# Designing a minibinder against a sigma24 family protein

The target is a DNA-directed RNA polymerase specialized sigma24 family protein from Bacillota.

Target sequence: MDNMSMEVLIKKVYAFAFRLTGSENSACILAEAAINRMVQASDLSNNMSEDFFMCIAKDICNIYISNPKPLTYEDCEEYEKKADANMLQKIILSLEPLNRITIIWKDVYGFSLNEIIPAVNQPYNILQQVLASTRHQIIVQTLKEGELGEKSI

Starting minibinder sequence: PESEEEEYKRLLAEAEALKQELEEALASSGSGNPDISKMLARLKAAIKSAIVRYKDYKAAKKAGNASSSPLKLAILQLKQVIMVLRKLIAELS

In silico complex, binder last:
Amino acid sequence: MDNMSMEVLIKKVYAFAFRLTGSENSACILAEAAINRMVQASDLSNNMSEDFFMCIAKDICNIYISNPKPLTYEDCEEYEKKADANMLQKIILSLEPLNRITIIWKDVYGFSLNEIIPAVNQPYNILQQVLASTRHQIIVQTLKEGELGEKSI
Amino acid sequence: PESEEEEYKRLLAEAEALKQELEEALASSGSGNPDISKMLARLKAAIKSAIVRYKDYKAAKKAGNASSSPLKLAILQLKQVIMVLRKLIAELS
Repeated sequence: MDNMSMEVLIKKVYAFAFRLTGSENSACILAEAAINRMVQASDLSNNMSEDFFMCIAKDICNIYISNPKPLTYEDCEEYEKKADANMLQKIILSLEPLNRITIIWKDVYGFSLNEIIPAVNQPYNILQQVLASTRHQIIVQTLKEGELGEKSI
Repeated sequence: PESEEEEYKRLLAEAEALKQELEEALASSGSGNPDISKMLARLKAAIKSAIVRYKDYKAAKKAGNASSSPLKLAILQLKQVIMVLRKLIAELS
């Protein structure tokens, strides 16, 4: 029942957008657009709950998949400098937009695939197939990166 | 073009001005607006937290930490505050 603060909400929204895009500038653009949509549509006396966060994240996914921007050379360099960069997130950023959304939505944030259907305009059975395929792609790519590390030793 | 620190300062000034406008509109309404007054208290807290984020950014920048994420978060939070303030002022007019 407790509302999250506006500070906590903004941090979560930005983090979601950053996981999706890999770019601080793109994350800010998506977060601002999604927040604006939600402020215009919502009763402002409502809780800033986890459901409110999920609705904003859904709008971020909808905006992103409608005009997915590939990472620039500058974005990739900026990402490598971040202290929290890791191999799994790099693999996620190499995925096609729908695959990337699906794995972040379900496996990173634990949201139901039913909730993302209207944002990506794909039926549930297709999203289940995309999720399974994406999980397999990540496993294969993780093993390839491990093999490269073993060979260099 | 405006730097992100210049943007922050501009947005902070705008948020404070809109906050004052809403306070004046509430005082002029003559009747209780408990939902708007509750949201105003949350908006005041959000402005204070954005100022804290900016101070943390400045301290980290002086310490040689190049991250701009706290500044971007402060800007985004002020944009959210401004959007909500404008909507509440419009509801009273």

However plausible they look, all structures and binding effects here are computed predictions, not measurements.

Step 1. What does p.Lys79His do in the binder's helix 3, where Lys79 lies against the target's Glu32 and forms a salt bridge with it? Result: The substitution is predicted to impair binding severely. The variant cannot be placed reliably on the target. Histidine is shorter than lysine and mostly uncharged at neutral pH, so it probably cannot maintain the charge pair.

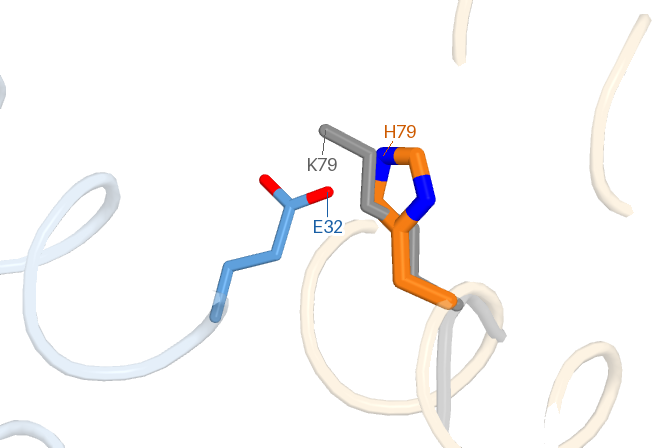
The p.Lys79His variant is overlaid on the earlier pose near target Glu32, with the old side chain gray, the new one orange and the target residue blue. Here and below, any dashes link polar atoms that lie close in one sampled model; the text follows the consensus of the predictions, so the two can differ.

Step 2. Arg42, in the binder's helix 2, rests against the target's Met48. How does p.Arg42Tyr fare? Result: The calculation strongly disfavors it. No dependable binding arrangement emerges. A rigid, neutral ring may be a poor stand-in for arginine's flexible chain and positive tip, although the methionine contact alone does not explain so large an effect.

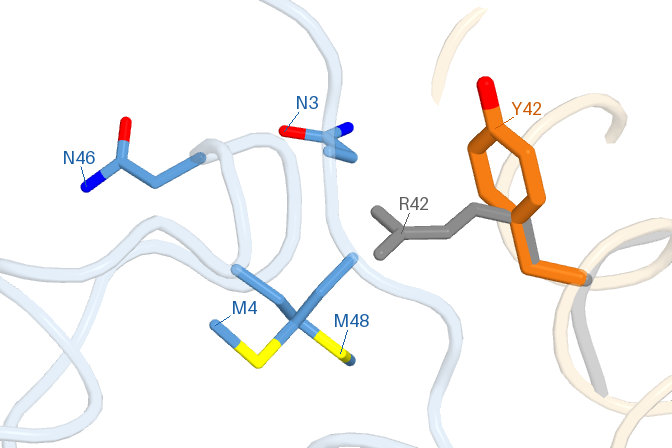
The p.Arg42Tyr variant is laid onto the earlier pose, with target Asn3, Met4, Asn46 and Met48.

Step 3. The binder's Arg53 (helix 2) forms a salt bridge with target Glu7, and its Lys72 (helix 3) touches target Glu24 and Cys28. What happens with p.Arg53Met/p.Lys72Gln? Result: The pair is predicted to be very harmful. The modelled complex is too uncertain to show new contacts. Removing two positive charges near glutamates may be responsible, but neither substitution can be singled out.

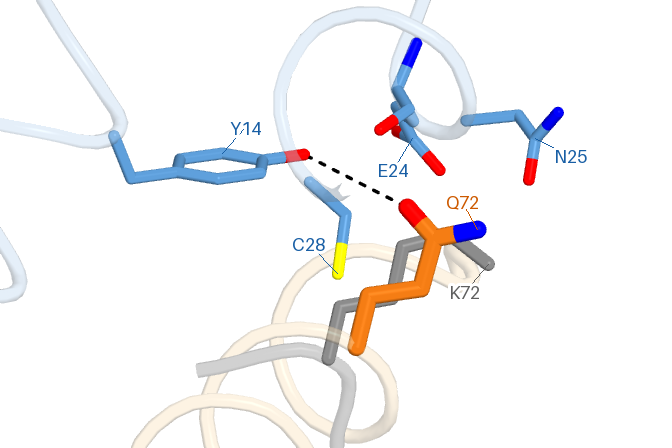
The p.Lys72Gln site is shown with target Tyr14, Glu24, Asn25 and Cys28.

Step 4. While binder Arg53 pairs with target Glu7, Leu76 in the binder's helix 3 sits among target Ile10, Ala31, Glu32 and Ile35. What is the effect of p.Arg53Ile/p.Leu76Ile? Result: It is predicted to be harmless but no real help, so the starting design stays. Ile53 touches target Glu7 without a salt bridge, and Ile76 reaches only target Ile10 and Glu32. Elsewhere, binder Gln77 and Val81 pick up target Met6 as binder Leu43 loses it, binder Gln80 gains a hydrogen bond to target Asn36, and some contacts with target Glu24 disappear. The gains may offset the losses, and the Glu7 salt bridge appears dispensable here.

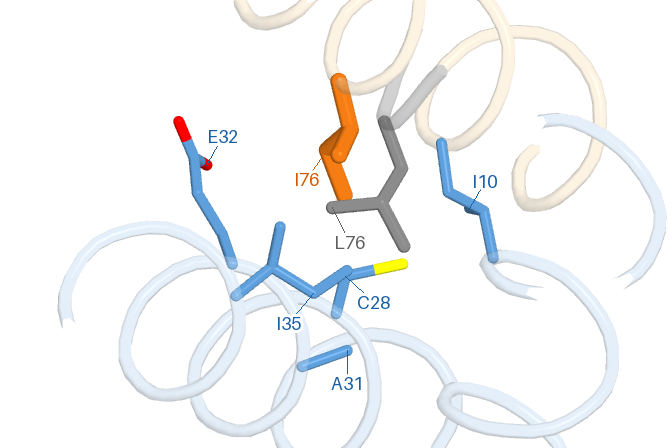
The p.Leu76Ile site is shown among target Ile10, Cys28, Ala31, Glu32 and Ile35.

Step 5. Binder Ser49 (helix 2) only grazes target Glu7. Binder Lys87 (helix 3) hydrogen-bonds to the target backbone at Val39 and Ser42 and leans on target Leu44. How does p.Ser49Arg/p.Lys87Gln compare? Result: This combination is heavily disfavored by the calculation. The binder's position becomes uncertain. Glutamine may fall short of lysine's backbone partners, or arginine may crowd its neighbors; the two effects cannot be separated.

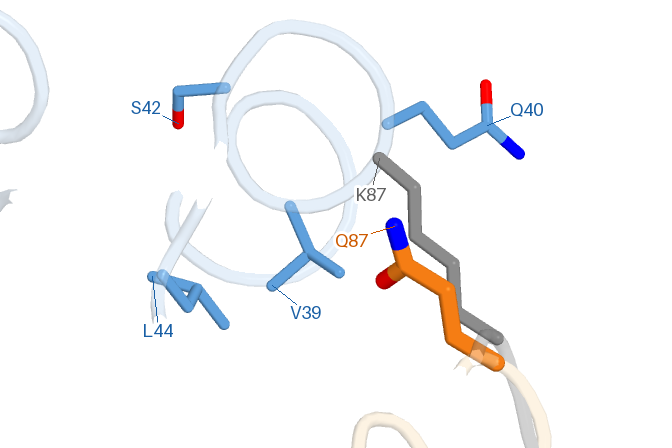
The p.Lys87Gln site appears beside target Val39, Gln40, Ser42 and Leu44.

Step 6. What if p.Lys87Pro alone replaces that binder lysine, with its links to target Val39, Ser42 and Leu44? Result: Proline is predicted to impair binding greatly. There is no trustworthy model of the complex, but proline cannot donate hydrogen bonds and tends to distort helices, and either could account for the loss.

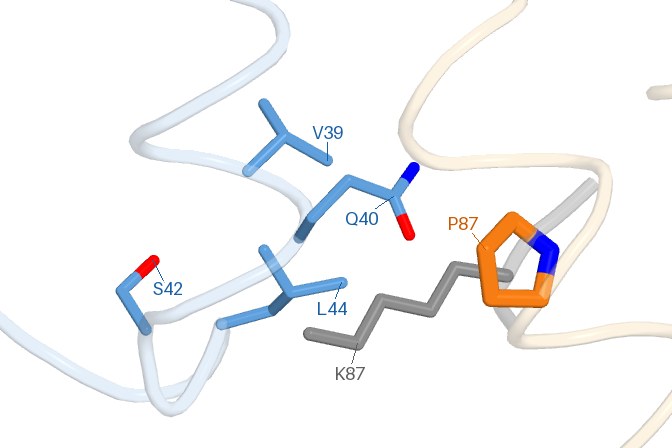
The p.Lys87Pro variant is superimposed on the earlier pose, with target Val39, Gln40, Ser42 and Leu44.

Step 7. The binder's Ala46 (helix 2) touches target Met6, and its Leu88 (helix 3) touches target Leu44. What comes of p.Ala46Asp/p.Leu88Phe? Result: The pair is predicted to be harmful, and the starting design remains the best design so far. Both new residues keep the old partners, but binder Arg42, Leu43 and Leu76 lose contact with target Met48, Met6 and Ala31, respectively. A charge beside nonpolar methionine, or the larger ring, may nudge the helices out of place.

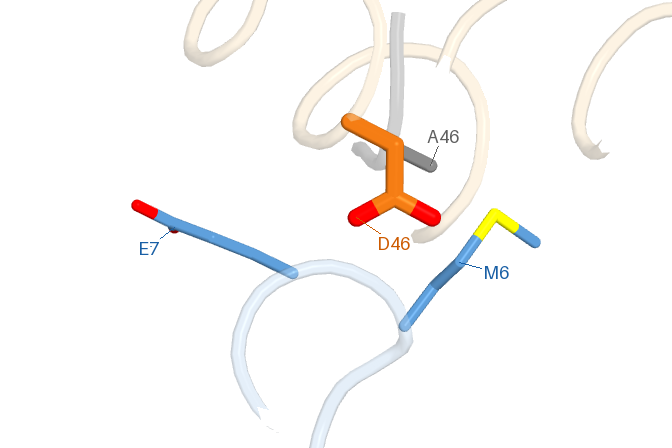
The p.Ala46Asp site is shown with target Met6 and Glu7.

Step 8. At the start of the binder's helix 3, Ser68 hydrogen-bonds to target Glu24, and Lys72 lies against target Glu24 and Cys28. What does p.Ser68Leu/p.Lys72Phe do? Result: The calculation strongly favors it, and both substitutions are carried forward. Leu68 bonds to target Glu24 through its own backbone, while Phe72 covers target Glu24, Asn25 and Cys28. Binder Ser67 gains a hydrogen bond to target Glu24, and binder Ser69 now touches and hydrogen-bonds to target Tyr14. Meanwhile, binder Arg53 loses its salt bridge, and binder Arg42 and Leu76 part from target Met48 and Ile10, respectively. A broad ring and extra hydrogen bonds plausibly seat this end of the helix better, though the credit belongs to the pair.

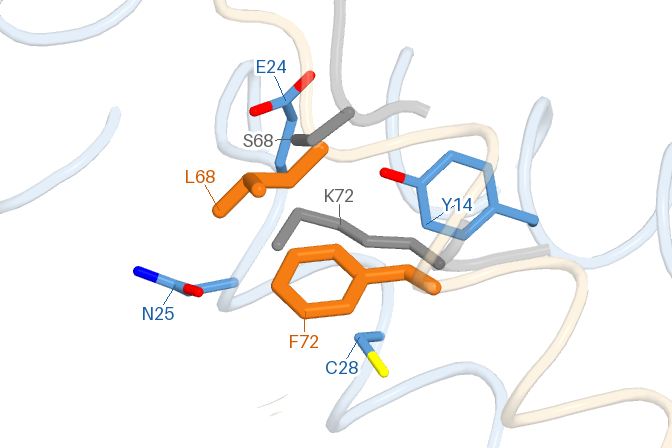
The p.Ser68Leu/p.Lys72Phe substitutions are shown with target Tyr14, Glu24, Asn25 and Cys28.

Step 9. In the best design so far, Lys87 bonds to the backbone of target Val39 and touches target Leu44. How does the charge reversal p.Lys87Glu fare? Result: It is predicted to be highly harmful. The calculation finds no convincing placement. Glutamate cannot donate a hydrogen bond to a backbone carbonyl as lysine can, which is a likely cause.

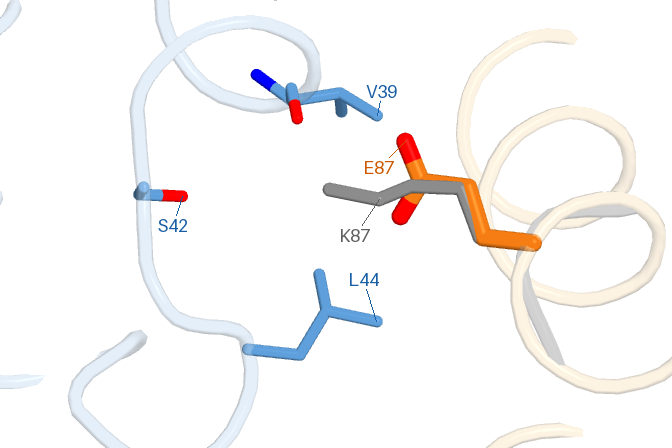
The p.Lys87Glu variant is overlaid on the earlier pose beside target Val39, Ser42 and Leu44.

Step 10. Binder Arg42 now lies against target Asp2 in a salt bridge. What follows from p.Arg42Gln? Result: The substitution is predicted to impair binding sharply. Gln42 merely brushes target Ser45. Binder Arg53 regains its salt bridge to target Glu7, but binder Met83 leaves target Asn36, and binder Lys87 loses its bond to target Val39. Together with the tyrosine variant, this suggests that arginine's reach and charge suit the target's nearby loops.

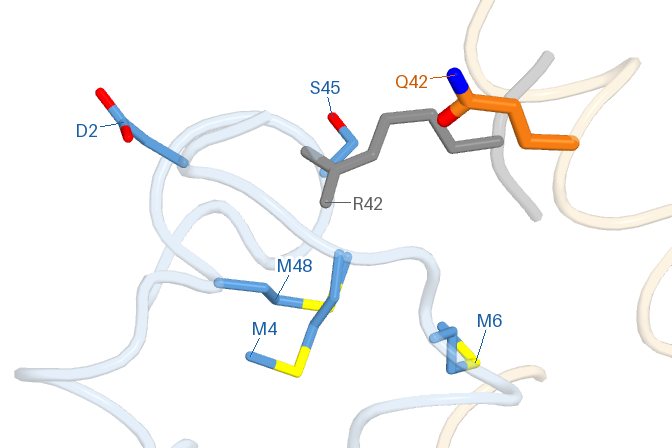
The p.Arg42Gln site is shown with target Asp2, Met4, Met6, Ser45 and Met48.

Step 11. Midway along the binder's helix 3, Gln80 meets target Met6, Ile10 and Ile35. What is the effect of p.Gln80Leu? Result: Leucine is predicted to improve binding, and this becomes the best design so far. Leu80 nestles against target Met6 and Ile10. Binder Arg42 gains a hydrogen bond to the backbone of target Met4, and binder Arg53 and Leu76 settle against target Glu7 and Ile10, respectively. This greasy patch probably accepts a hydrocarbon more readily than a polar amide of similar size.

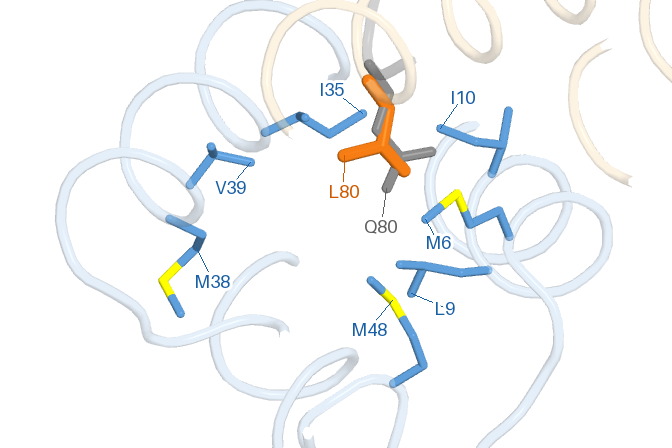
The p.Gln80Leu site appears among target residues including Met6, Leu9, Ile10 and Ile35.

Step 12. Binder Lys79 pairs with target Glu32, and its neighbor Leu80 contacts target Met6 and Ile10. What happens with p.Lys79Leu/p.Leu80Tyr? Result: The pair is strongly disfavored by the calculation. Its contacts cannot be read with confidence. Losing the salt bridge would be consistent with step 1, but tyrosine may also be too bulky for the patch.

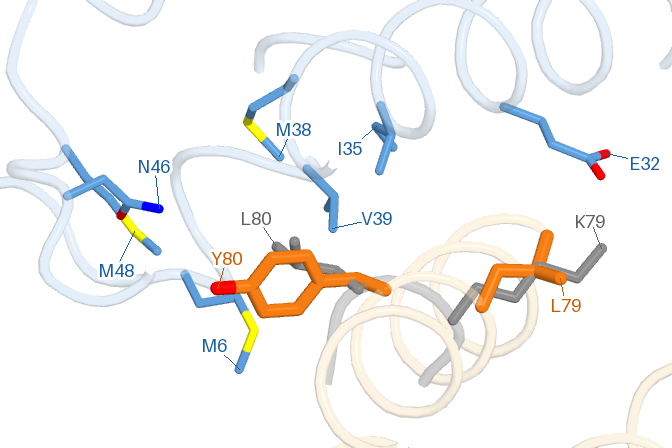
The p.Lys79Leu/p.Leu80Tyr substitutions are shown with target residues including Met6, Glu32, Ile35 and Val39.

Step 13. Binder Lys87 now hydrogen-bonds to the target backbone at both Val39 and Ser42. How does p.Lys87Val compare? Result: Valine is predicted to be very harmful. No reliable complex is obtained. Its short, nonpolar side chain cannot make these bonds, so, like proline and glutamate, it probably removes an anchor.

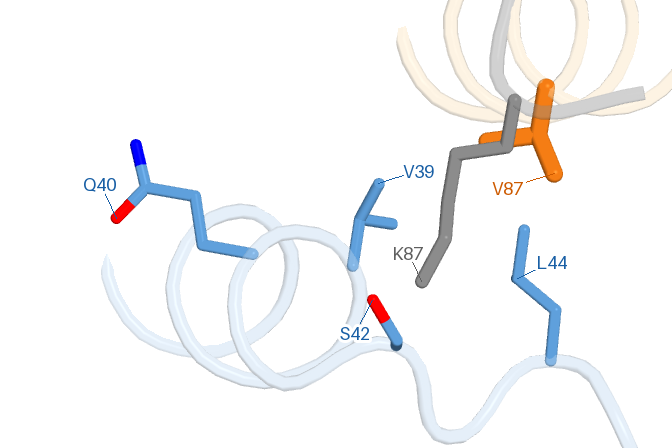
The p.Lys87Val site is shown beside target Val39, Gln40, Ser42 and Leu44.

Step 14. What does p.Leu80Arg do where the binder's leucine rests on target Met6 and Ile10? Result: Arginine is predicted to impair binding severely. How this variant would sit on the target is unclear. A long, charged side chain is probably costly to bury against these nonpolar residues.

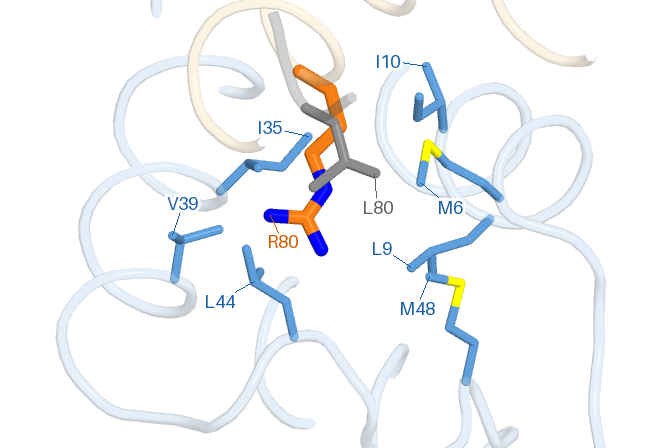
The p.Leu80Arg site is shown with target residues including Met6, Ile10, Ile35 and Val39.

Step 15. With binder Leu80 on target Met6 and Ile10, and binder Lys87 bonded to target Val39 and Ser42, what comes of p.Leu80Ile/p.Lys87Gln? Result: The calculation disfavors it by a wide margin. Ile80 touches target Ile10 and Ile35, while Gln87 contacts target Ala41 and bonds to its backbone. Binder Arg42 switches from the backbone of target Met4 to that of Leu44, and binder Ala46 and Ser49 lose target Met6 and Glu7, respectively. The interface appears to shift. Earlier steps make the missing lysine a suspect, but isoleucine's different branching may contribute.

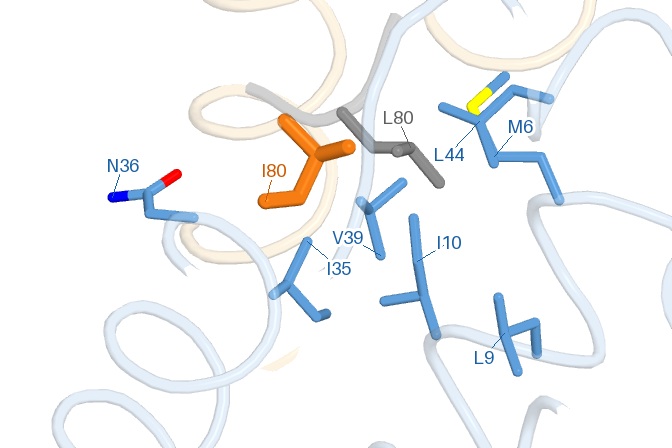
The p.Leu80Ile site appears among target residues including Met6, Ile10, Ile35 and Asn36.

The best design overall carries p.Ser68Leu/p.Lys72Phe/p.Gln80Leu, from steps 8 and 11. It is predicted to bind far better than the starting design, and its interface is modelled with confidence.

Final sequence: PESEEEEYKRLLAEAEALKQELEEALASSGSGNPDISKMLARLKAAIKSAIVRYKDYKAAKKAGNASLSPLFLAILQLKLVIMVLRKLIAELS

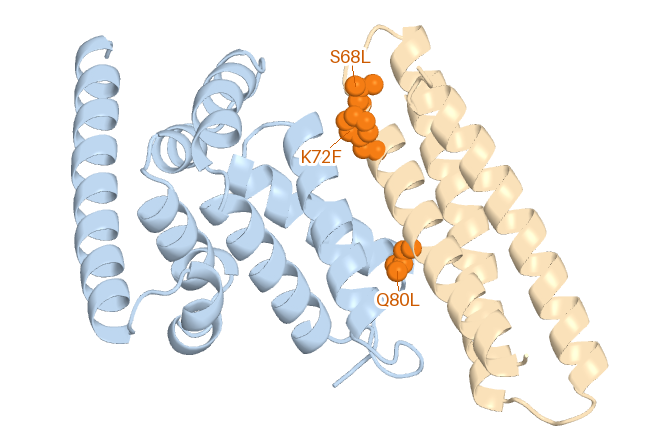
The final complex shows the target in pale blue and the binder in pale orange, with the p.Ser68Leu/p.Lys72Phe/p.Gln80Leu side chains as orange spheres.

Against this target, the predictions favor a binder whose helix 3 offers a nonpolar face with hydrogen bonds at both ends. Binder Leu73, Leu76 and Leu80 together cover target Met6, Ile10 and Tyr14, supported by Leu43 and Ala46 from the binder's helix 2. At position 80, leucine is preferred to glutamine and strongly preferred to arginine. At the start of helix 3, Leu68 and Phe72 are favored as a pair, with the ring against target Tyr14, Glu24, Asn25 and Cys28, and binder residues 67 to 69 hydrogen-bonding to target Glu24.

The predictions also favor keeping three long, positive binder side chains: Arg42 by the target's N-terminal loop, Lys79 opposite target Glu32, and Lys87 reaching the target backbone at Val39 and Ser42. Not every charge appears necessary, since binder Lys72 is replaced in the best design and binder Arg53 gives way to isoleucine in a harmless pair. What the calculations argue against is neutralizing binder positions 42, 79 or 87, placing an acid or proline at 87, or pushing a charge into the target's nonpolar patch around Met6 and Ile10.